Client: My target is mycothiol acetyltransferase from Microbacteriaceae: MPVTTDARPLRPLGAADAATPLIRRADPSEYAEIDRVVDAAYAHDYGASGGGDPMHRSAVRAERFDVWVATGADGGILGSVTTRRAGGEPLHEDFGDGDADLRLLAVAPGARRQGIGAALMRHAIRQAGADGFDAVALKTGPAMHGAHRLYETLGFDRAPENDGLWIGGERILDLLAYRYRL

My starting design is a 72-residue minibinder: MNPELKALADKLKELFRRQKENPDSLKIAAEIRESAIAFVKYYRTNSGFSDADKALRAEIHDDYLDFWVGGG

Co-folded model of the target and the binder:
Amino acid sequence: MPVTTDARPLRPLGAADAATPLIRRADPSEYAEIDRVVDAAYAHDYGASGGGDPMHRSAVRAERFDVWVATGADGGILGSVTTRRAGGEPLHEDFGDGDADLRLLAVAPGARRQGIGAALMRHAIRQAGADGFDAVALKTGPAMHGAHRLYETLGFDRAPENDGLWIGGERILDLLAYRYRL
Amino acid sequence: MNPELKALADKLKELFRRQKENPDSLKIAAEIRESAIAFVKYYRTNSGFSDADKALRAEIHDDYLDFWVGGG
Repeated sequence: MPVTTDARPLRPLGAADAATPLIRRADPSEYAEIDRVVDAAYAHDYGASGGGDPMHRSAVRAERFDVWVATGADGGILGSVTTRRAGGEPLHEDFGDGDADLRLLAVAPGARRQGIGAALMRHAIRQAGADGFDAVALKTGPAMHGAHRLYETLGFDRAPENDGLWIGGERILDLLAYRYRL
Repeated sequence: MNPELKALADKLKELFRRQKENPDSLKIAAEIRESAIAFVKYYRTNSGFSDADKALRAEIHDDYLDFWVGGG
């Protein structure tokens, strides 16, 4: 068989352009604004804000996980994502020690179509590589088609062996898993 | 309809109603997690479910658990 010509270009992770938001760890004074952004993003996408799970509060997540914000030129919060810490516990019980998993990628409805989601995801990829993980991993709803396109464009692949959200060894939700190998 | 499945679903629905009334209660959040596990485990470990049972399972998944966890 001839050698395959799959010439997927290497995508540079990284250099900011003029439209790229500043991405940094959240300050505790920002948690209420982050929670409003997350709730609004979920209400926009699902018709309701996020539920009563305590993990929907950024103060709760920040105890064990990194909460990142994307900020605009005026300091306003345009989006957020929560990622596993180096040496820390995973956000999803079924991912392994080599997976830098993430949850709650959210972009303010008024900041859509400005590349904020991609910027947060590229940051998560860079941070996971700097932290020595083997992959970035996530789970997403089957109907979240825009999110699927984002992840696939960024180079994530389906990881069907990790489908589902697992709590206490039970598959609570029918989610799709994606993985970006570093 | 399977009466045990319905009882587990009704318990979950009542817990979600109580959570709306007491949104900061960690006890209610823990009870929801335990009851979700029990419902899902019962459905997984049993058979003979009718179309109505399957619809109840889908309702619990789509309208309660997915909403509560905030998947993605």

Where does it sit?

Consultant: All structures and binding outcomes here are computed, not measured. The binder's second and third helices cover a hydrophobic target patch of L165, I167, I172 and L173, bordered by acidic E170 and D174. The binder also meets the target's glycine-rich loop around G52 and reaches its H56 and R103.

Client: The first mutant is K41R/F67Y. K41 in helix 2 rests against target E170, and F67 in helix 3 against target A48 and S49. What would you expect?

Consultant: Stronger predicted binding, so this becomes the parent sequence, the one that later replacements build on. R41 adds a salt bridge to target E170, Y67 keeps the A48 contact, and binder R33 pairs with target D53. The charge pairing probably helps, though neither replacement is isolated.

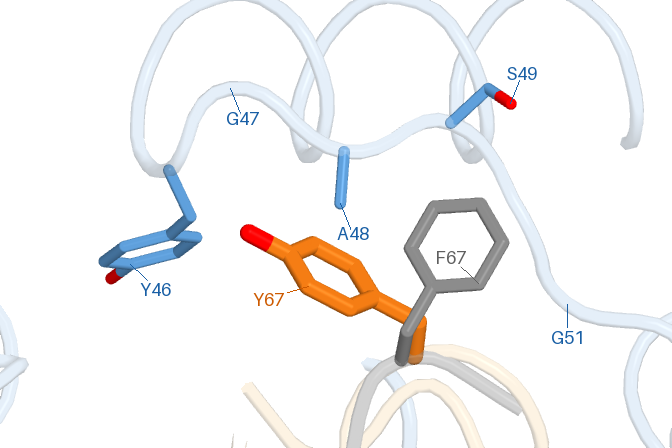
F67Y near target Y46, A48 and S49, with the old side chain gray, the new one orange and target residues blue. Only one of the repeated predictions is pictured each time, with dashes for its possible hydrogen bonds; some don't hold up in repeat predictions, and the text doesn't count them.

Client: In helix 2, R33 pairs with target D53 and touches I167, while R44 pairs with target E170. True or false: R33F/R44K would favor binding.

Consultant: False; predicted binding is far weaker. No reliable pose emerges, so there are no new contacts to read. Phenylalanine cannot form a salt bridge and lysine offers fewer hydrogen bonds than arginine; either could matter.

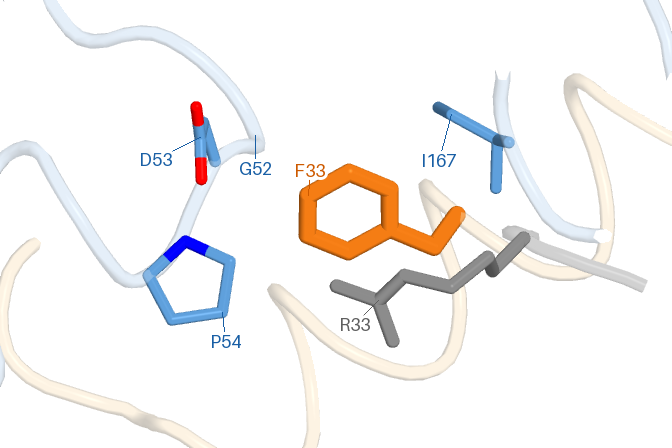
R33F near target G52, D53, P54 and I167.

Client: W68 in helix 3 lies against target G52 and D53. Would W68Y disrupt binding?

Consultant: Yes, severely, in the prediction, and the binder has no convincing placement. In this parent sequence, the broad indole ring may be needed against the target loop.

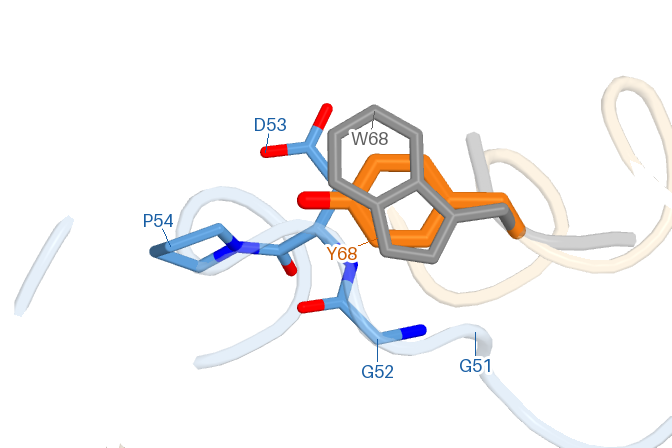
W68Y overlaid on the parent pose, near target G51, G52, D53 and P54.

Client: L26 in helix 2 touches target P54. H61 in helix 3 sits on target L173 and D174, hydrogen bonding to the latter's backbone. Is L26F/H61Y worth pursuing?

Consultant: No, it is predicted to bind far worse, with no dependable pose. Both side chains grow, so crowding at either site is plausible.

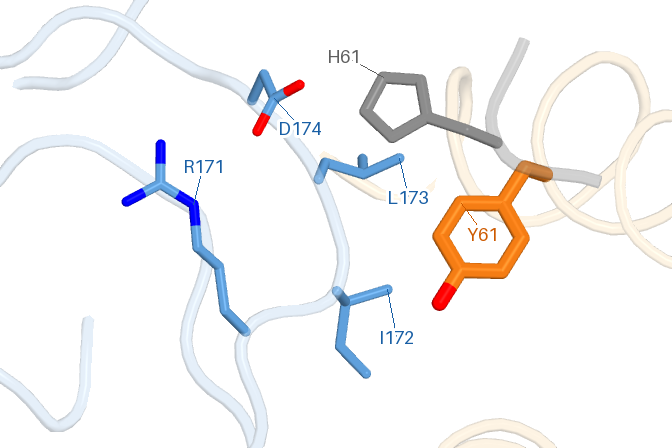
H61Y beside target R171, I172, L173 and D174.

Client: Binder R44 forms a salt bridge with target E170, and binder R57, in helix 3, with target D174. Is R44H/R57W harmful or helpful?

Consultant: Harmful, the prediction says. H44 only grazes target E170 and R171, W57 finds no steady partner, and binder H61 moves its hydrogen bond to the target's I172 backbone. Losing both salt bridges is the likely cost.

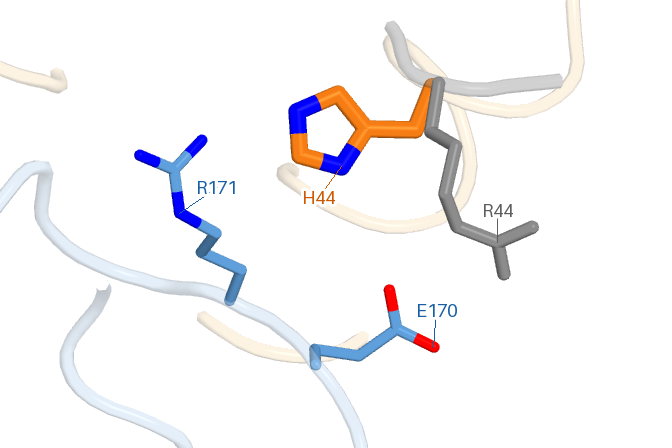
R44H beside target E170 and R171.

Client: Q19 in helix 1 hydrogen bonds to the target's G52 backbone. If Q19Y/R44Y were adopted, again changing E170's partner, would it be worth keeping?

Consultant: No, modelled binding declines sharply and the pose is uncertain. Tyrosine may fit poorly against the target loop, or the missing charge at binder position 44 may be responsible.

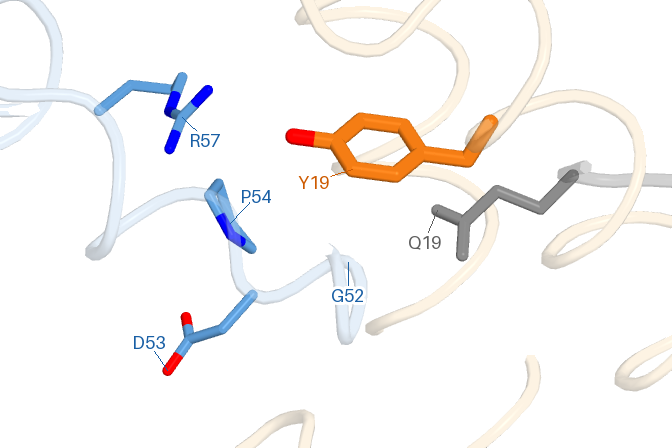
Q19Y near target G52, D53, P54 and R57.

Client: V69 in helix 3 contacts target L165 and L173, and its backbone hydrogen bonds to target H56 and R103. What would you expect from V69M?

Consultant: Expect roughly unchanged binding, so the parent sequence stays. Methionine additionally reaches target I167 and I172 but loses the H56 bond, and those effects may cancel.

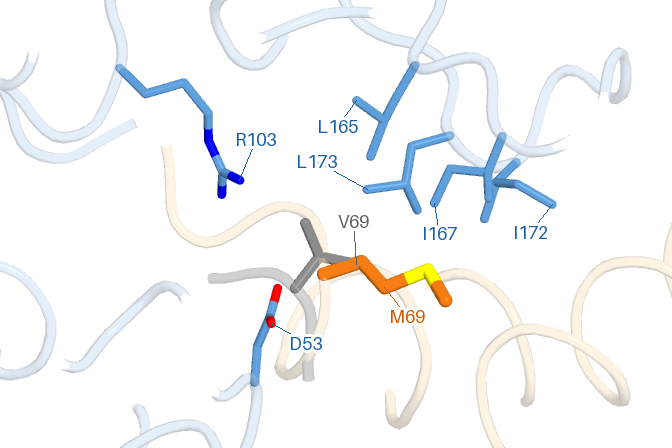
V69M among target R103, L165, I167, I172 and L173.

Client: Binder R41 pairs with target E170, and binder Y67 touches target A48. True or false: R41I/Y67F would favor binding.

Consultant: False; it is predicted to disfavor binding greatly, leaving no trustworthy pose. The starting design docked with F67, so suspicion falls on removing the positive charge at position 41.

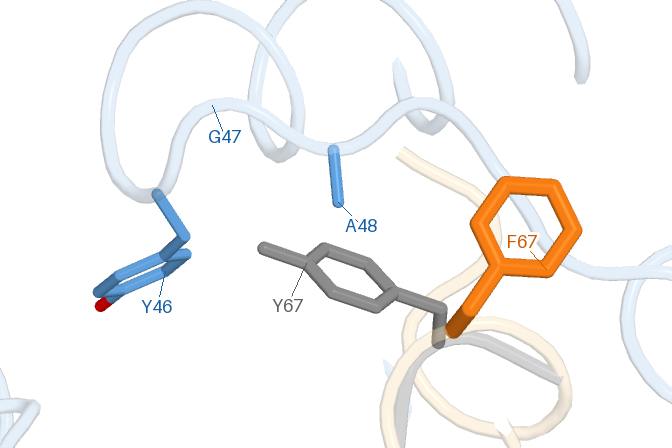
Y67F overlaid on the parent pose, near target Y46, G47 and A48.

Client: R41K/H61Y changes that same partner of target E170, plus the histidine on target L173 and D174. Would it disrupt binding?

Consultant: Yes, computed binding falls steeply, without a settled pose. K41 was compatible with the starting interface, which points toward H61Y. Tyrosine probably cannot reproduce histidine's short reach to the target backbone.

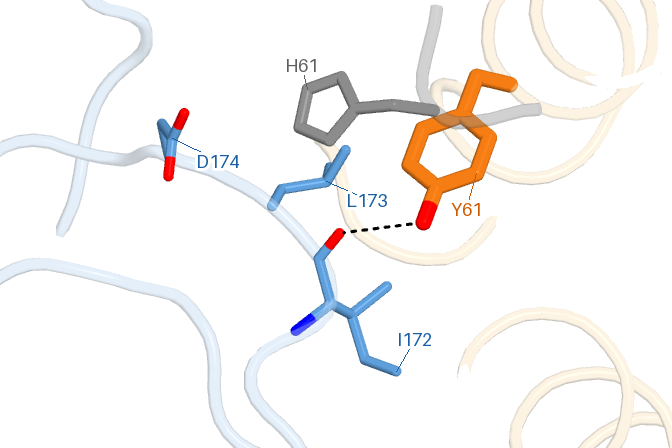
H61Y beside target I172, L173 and D174.

Client: G72, at the tip of the binder's tail, only brushes target Y46, while R44 pairs with target E170. Is R44K/G72S worth pursuing?

Consultant: No, it is predicted to bind worse. K44 keeps the salt bridge, S72 makes glancing contacts around target R103, K139 and L175, and binder R33 loses target D53. The contacts don't single out a cause.

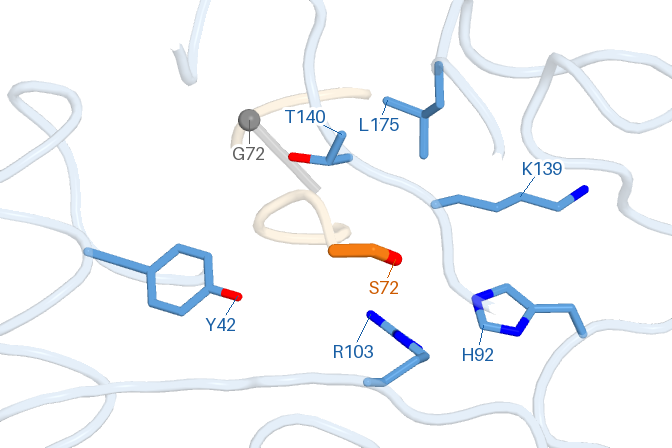
G72S near target Y42, R103, K139 and L175, with the parent overlaid on the new pose.

Client: I37 in helix 2 rests on target I167, and W68 on target G52 and D53. Is I37D/W68H harmful or helpful?

Consultant: Very harmful to predicted binding, with no credible placement. Aspartate would put a charge against a hydrophobic side chain, and histidine would cover less of the loop; both may contribute.

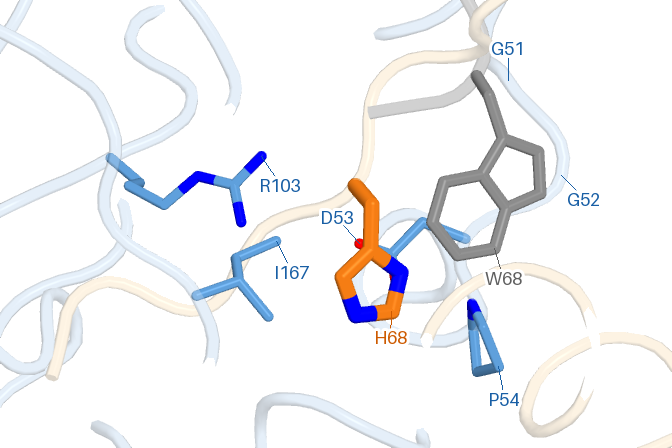
W68H overlaid on the parent pose, near target G52, D53, R103 and I167.

Client: R44D/H61W alters the binder's contacts with target E170 and with L173 and D174. If adopted, would it be worth keeping?

Consultant: No, predicted binding declines greatly and the pose is unresolved. Aspartate probably repels target E170, and tryptophan may be too bulky for the histidine's place.

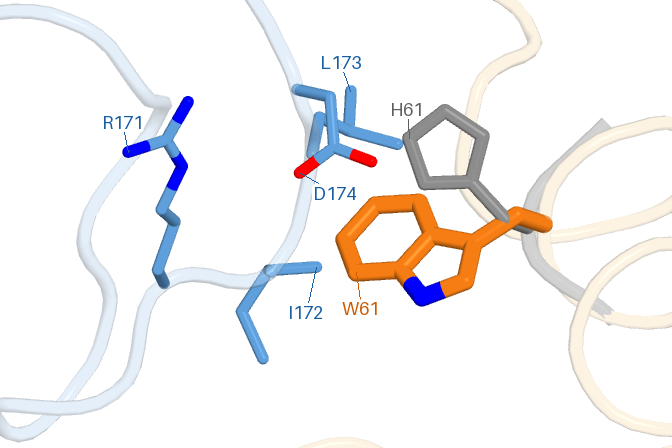
H61W overlaid on the parent pose, beside target R171, I172, L173 and D174.

Client: What would you expect from G72Y alone, at the tail glycine that skims target Y46?

Consultant: Expect much stronger binding; this becomes the parent sequence. Y72 hydrogen bonds to target H92 and R103, nestles against K139, L165 and L175, and forms a backbone bond with G141. Binder V40 gains target E170 and binder G70 bonds to target H56, although R33 loses its salt bridge. The tyrosine apparently fills a pocket that glycine left empty.

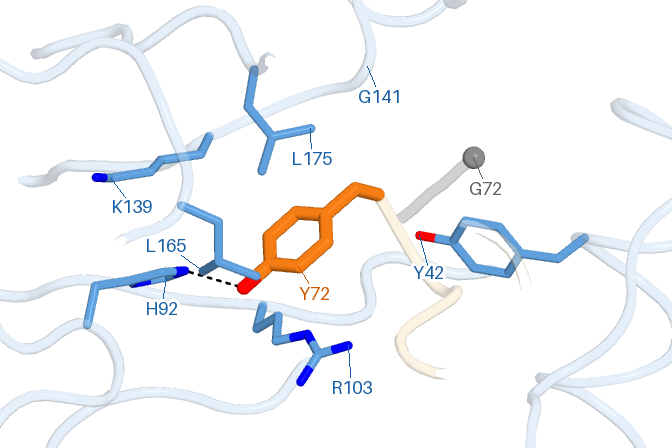
G72Y among target H92, R103, K139, L165 and L175, with the parent overlaid on the new pose.

Client: In helix 3, L65 touches target I172, while W68 lies on target G52 and D53 with backbone hydrogen bonds to them. True or false: L65Y/W68Y would favor binding.

Consultant: True, as modelled, and it becomes the parent sequence. The pose shifts: Y65 contacts target G141, L173 and L175, while Y68 bonds to target H56 and R103 and rests on L165 and L173. Binder Y67 takes over the loop contact, R33 pairs with target E93, and Y64 gains target I167, while Q19 and V69 each lose a hydrogen bond. W68Y alone was very unfavorable earlier, so its effect evidently depends on Y65, Y72 or both.

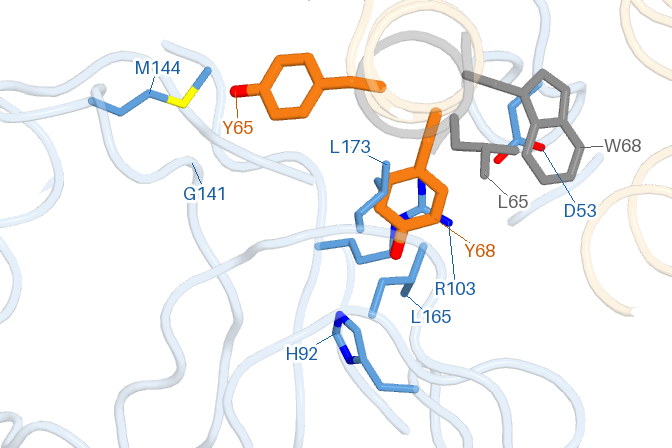
L65Y/W68Y near target R103, G141, L165 and L173, with the parent overlaid on the new pose.

Client: Binder Y67 now holds target G52 and D53 through packing and backbone bonds, and G71 in the tail grazes target A48 and S49. Would Y67L/G71Y disrupt binding?

Consultant: Yes, predicted binding is badly disrupted. In a shifted pose, L67 hardly reaches target S49 and G50, while Y71 contacts target G51, D53, H56 and R103. Binder Y72 regains target R103, L165 and L175, but R33, Y64 and Y65 each lose a contact. The tail's gains seem not to repay the losses along the helices.

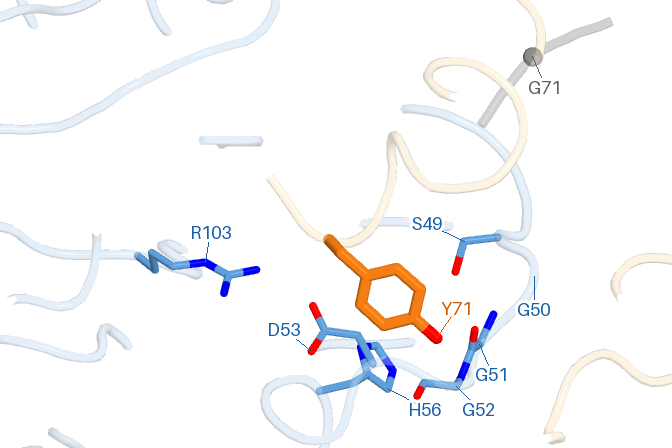
G71Y near target G51, D53, H56 and R103, with the parent overlaid on the new pose.

Client: Binder R33 pairs with target E93 and touches I167, and Y67 lies on target G52 and D53. Is R33L/Y67K harmful or helpful?

Consultant: Strongly harmful in the prediction, with no clear pose. Leucine forfeits the salt bridge, and lysine lacks a flat ring to lay on the loop; either could explain it.

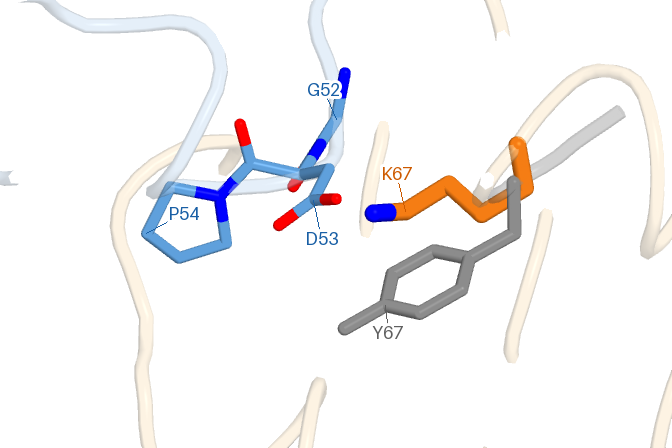
Y67K beside target G52, D53 and P54.

Client: Binder R41 pairs with target E170, and binder R57 now bonds to the target's R171 backbone. If R41L/R57E were adopted, would it be worth keeping?

Consultant: No, computed binding drops a long way. L41 touches target I167 and E170 without a salt bridge, E57 has no stable contact, and binder I37 and Y65 lose some packing. Removing two positive charges and adding a negative one probably suits this acidic edge poorly.

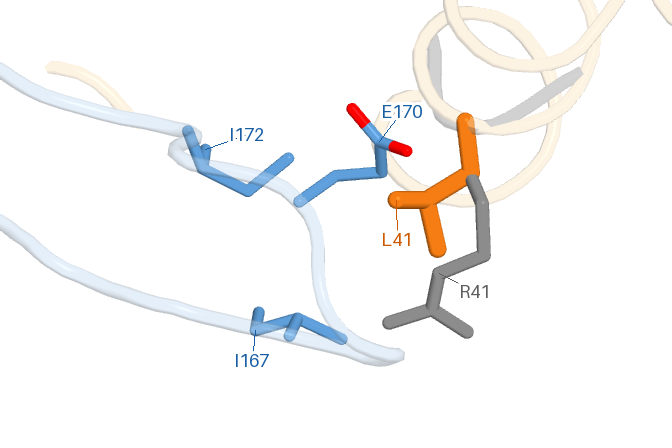
R41L near target I167, E170 and I172, with the parent overlaid on the new pose.

Client: Which design is best overall?

Consultant: The one carrying K41R/L65Y/F67Y/W68Y/G72Y, predicted to bind far better than the start, with a confidently modelled interface: MNPELKALADKLKELFRRQKENPDSLKIAAEIRESAIAFVRYYRTNSGFSDADKALRAEIHDDYYDYYVGGY

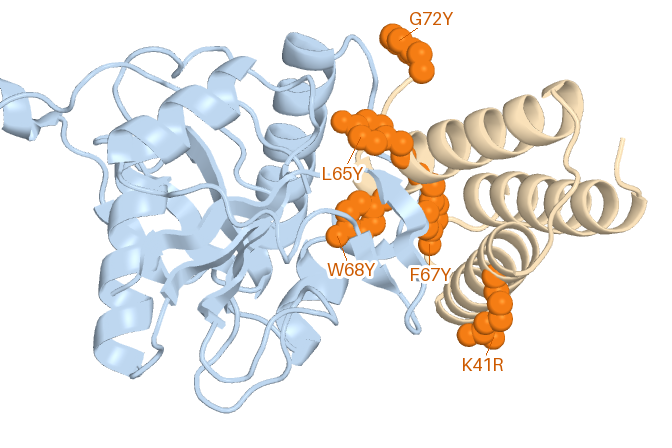
The final complex, with the target pale blue, the binder pale orange and side chains that differ from the start as orange spheres.

Client: So what does this target want from a binder?

Consultant: The predictions favor arginines at binder positions 41 and 44 facing target E170, at 33 facing E93, and at 57 by the R171 backbone. They favor covering the hydrophobic patch with binder I37, V40, Y64, Y65 and Y68, the last also bonding to target R103. Compact H61 suits the target's D174 backbone, and an aromatic residue, finally Y67, suits its glycine-rich loop. Tyrosine at 72 is the only gain shown by a single replacement, though in the final pose it lies on target G47 and A48, outside its earlier pocket.

They disfavor removing or reversing those positive charges, enlarging H61, or losing the ring on the loop. Most of that evidence comes from paired replacements, so individual roles remain inferences, and a replacement that fails in one parent sequence can fit another.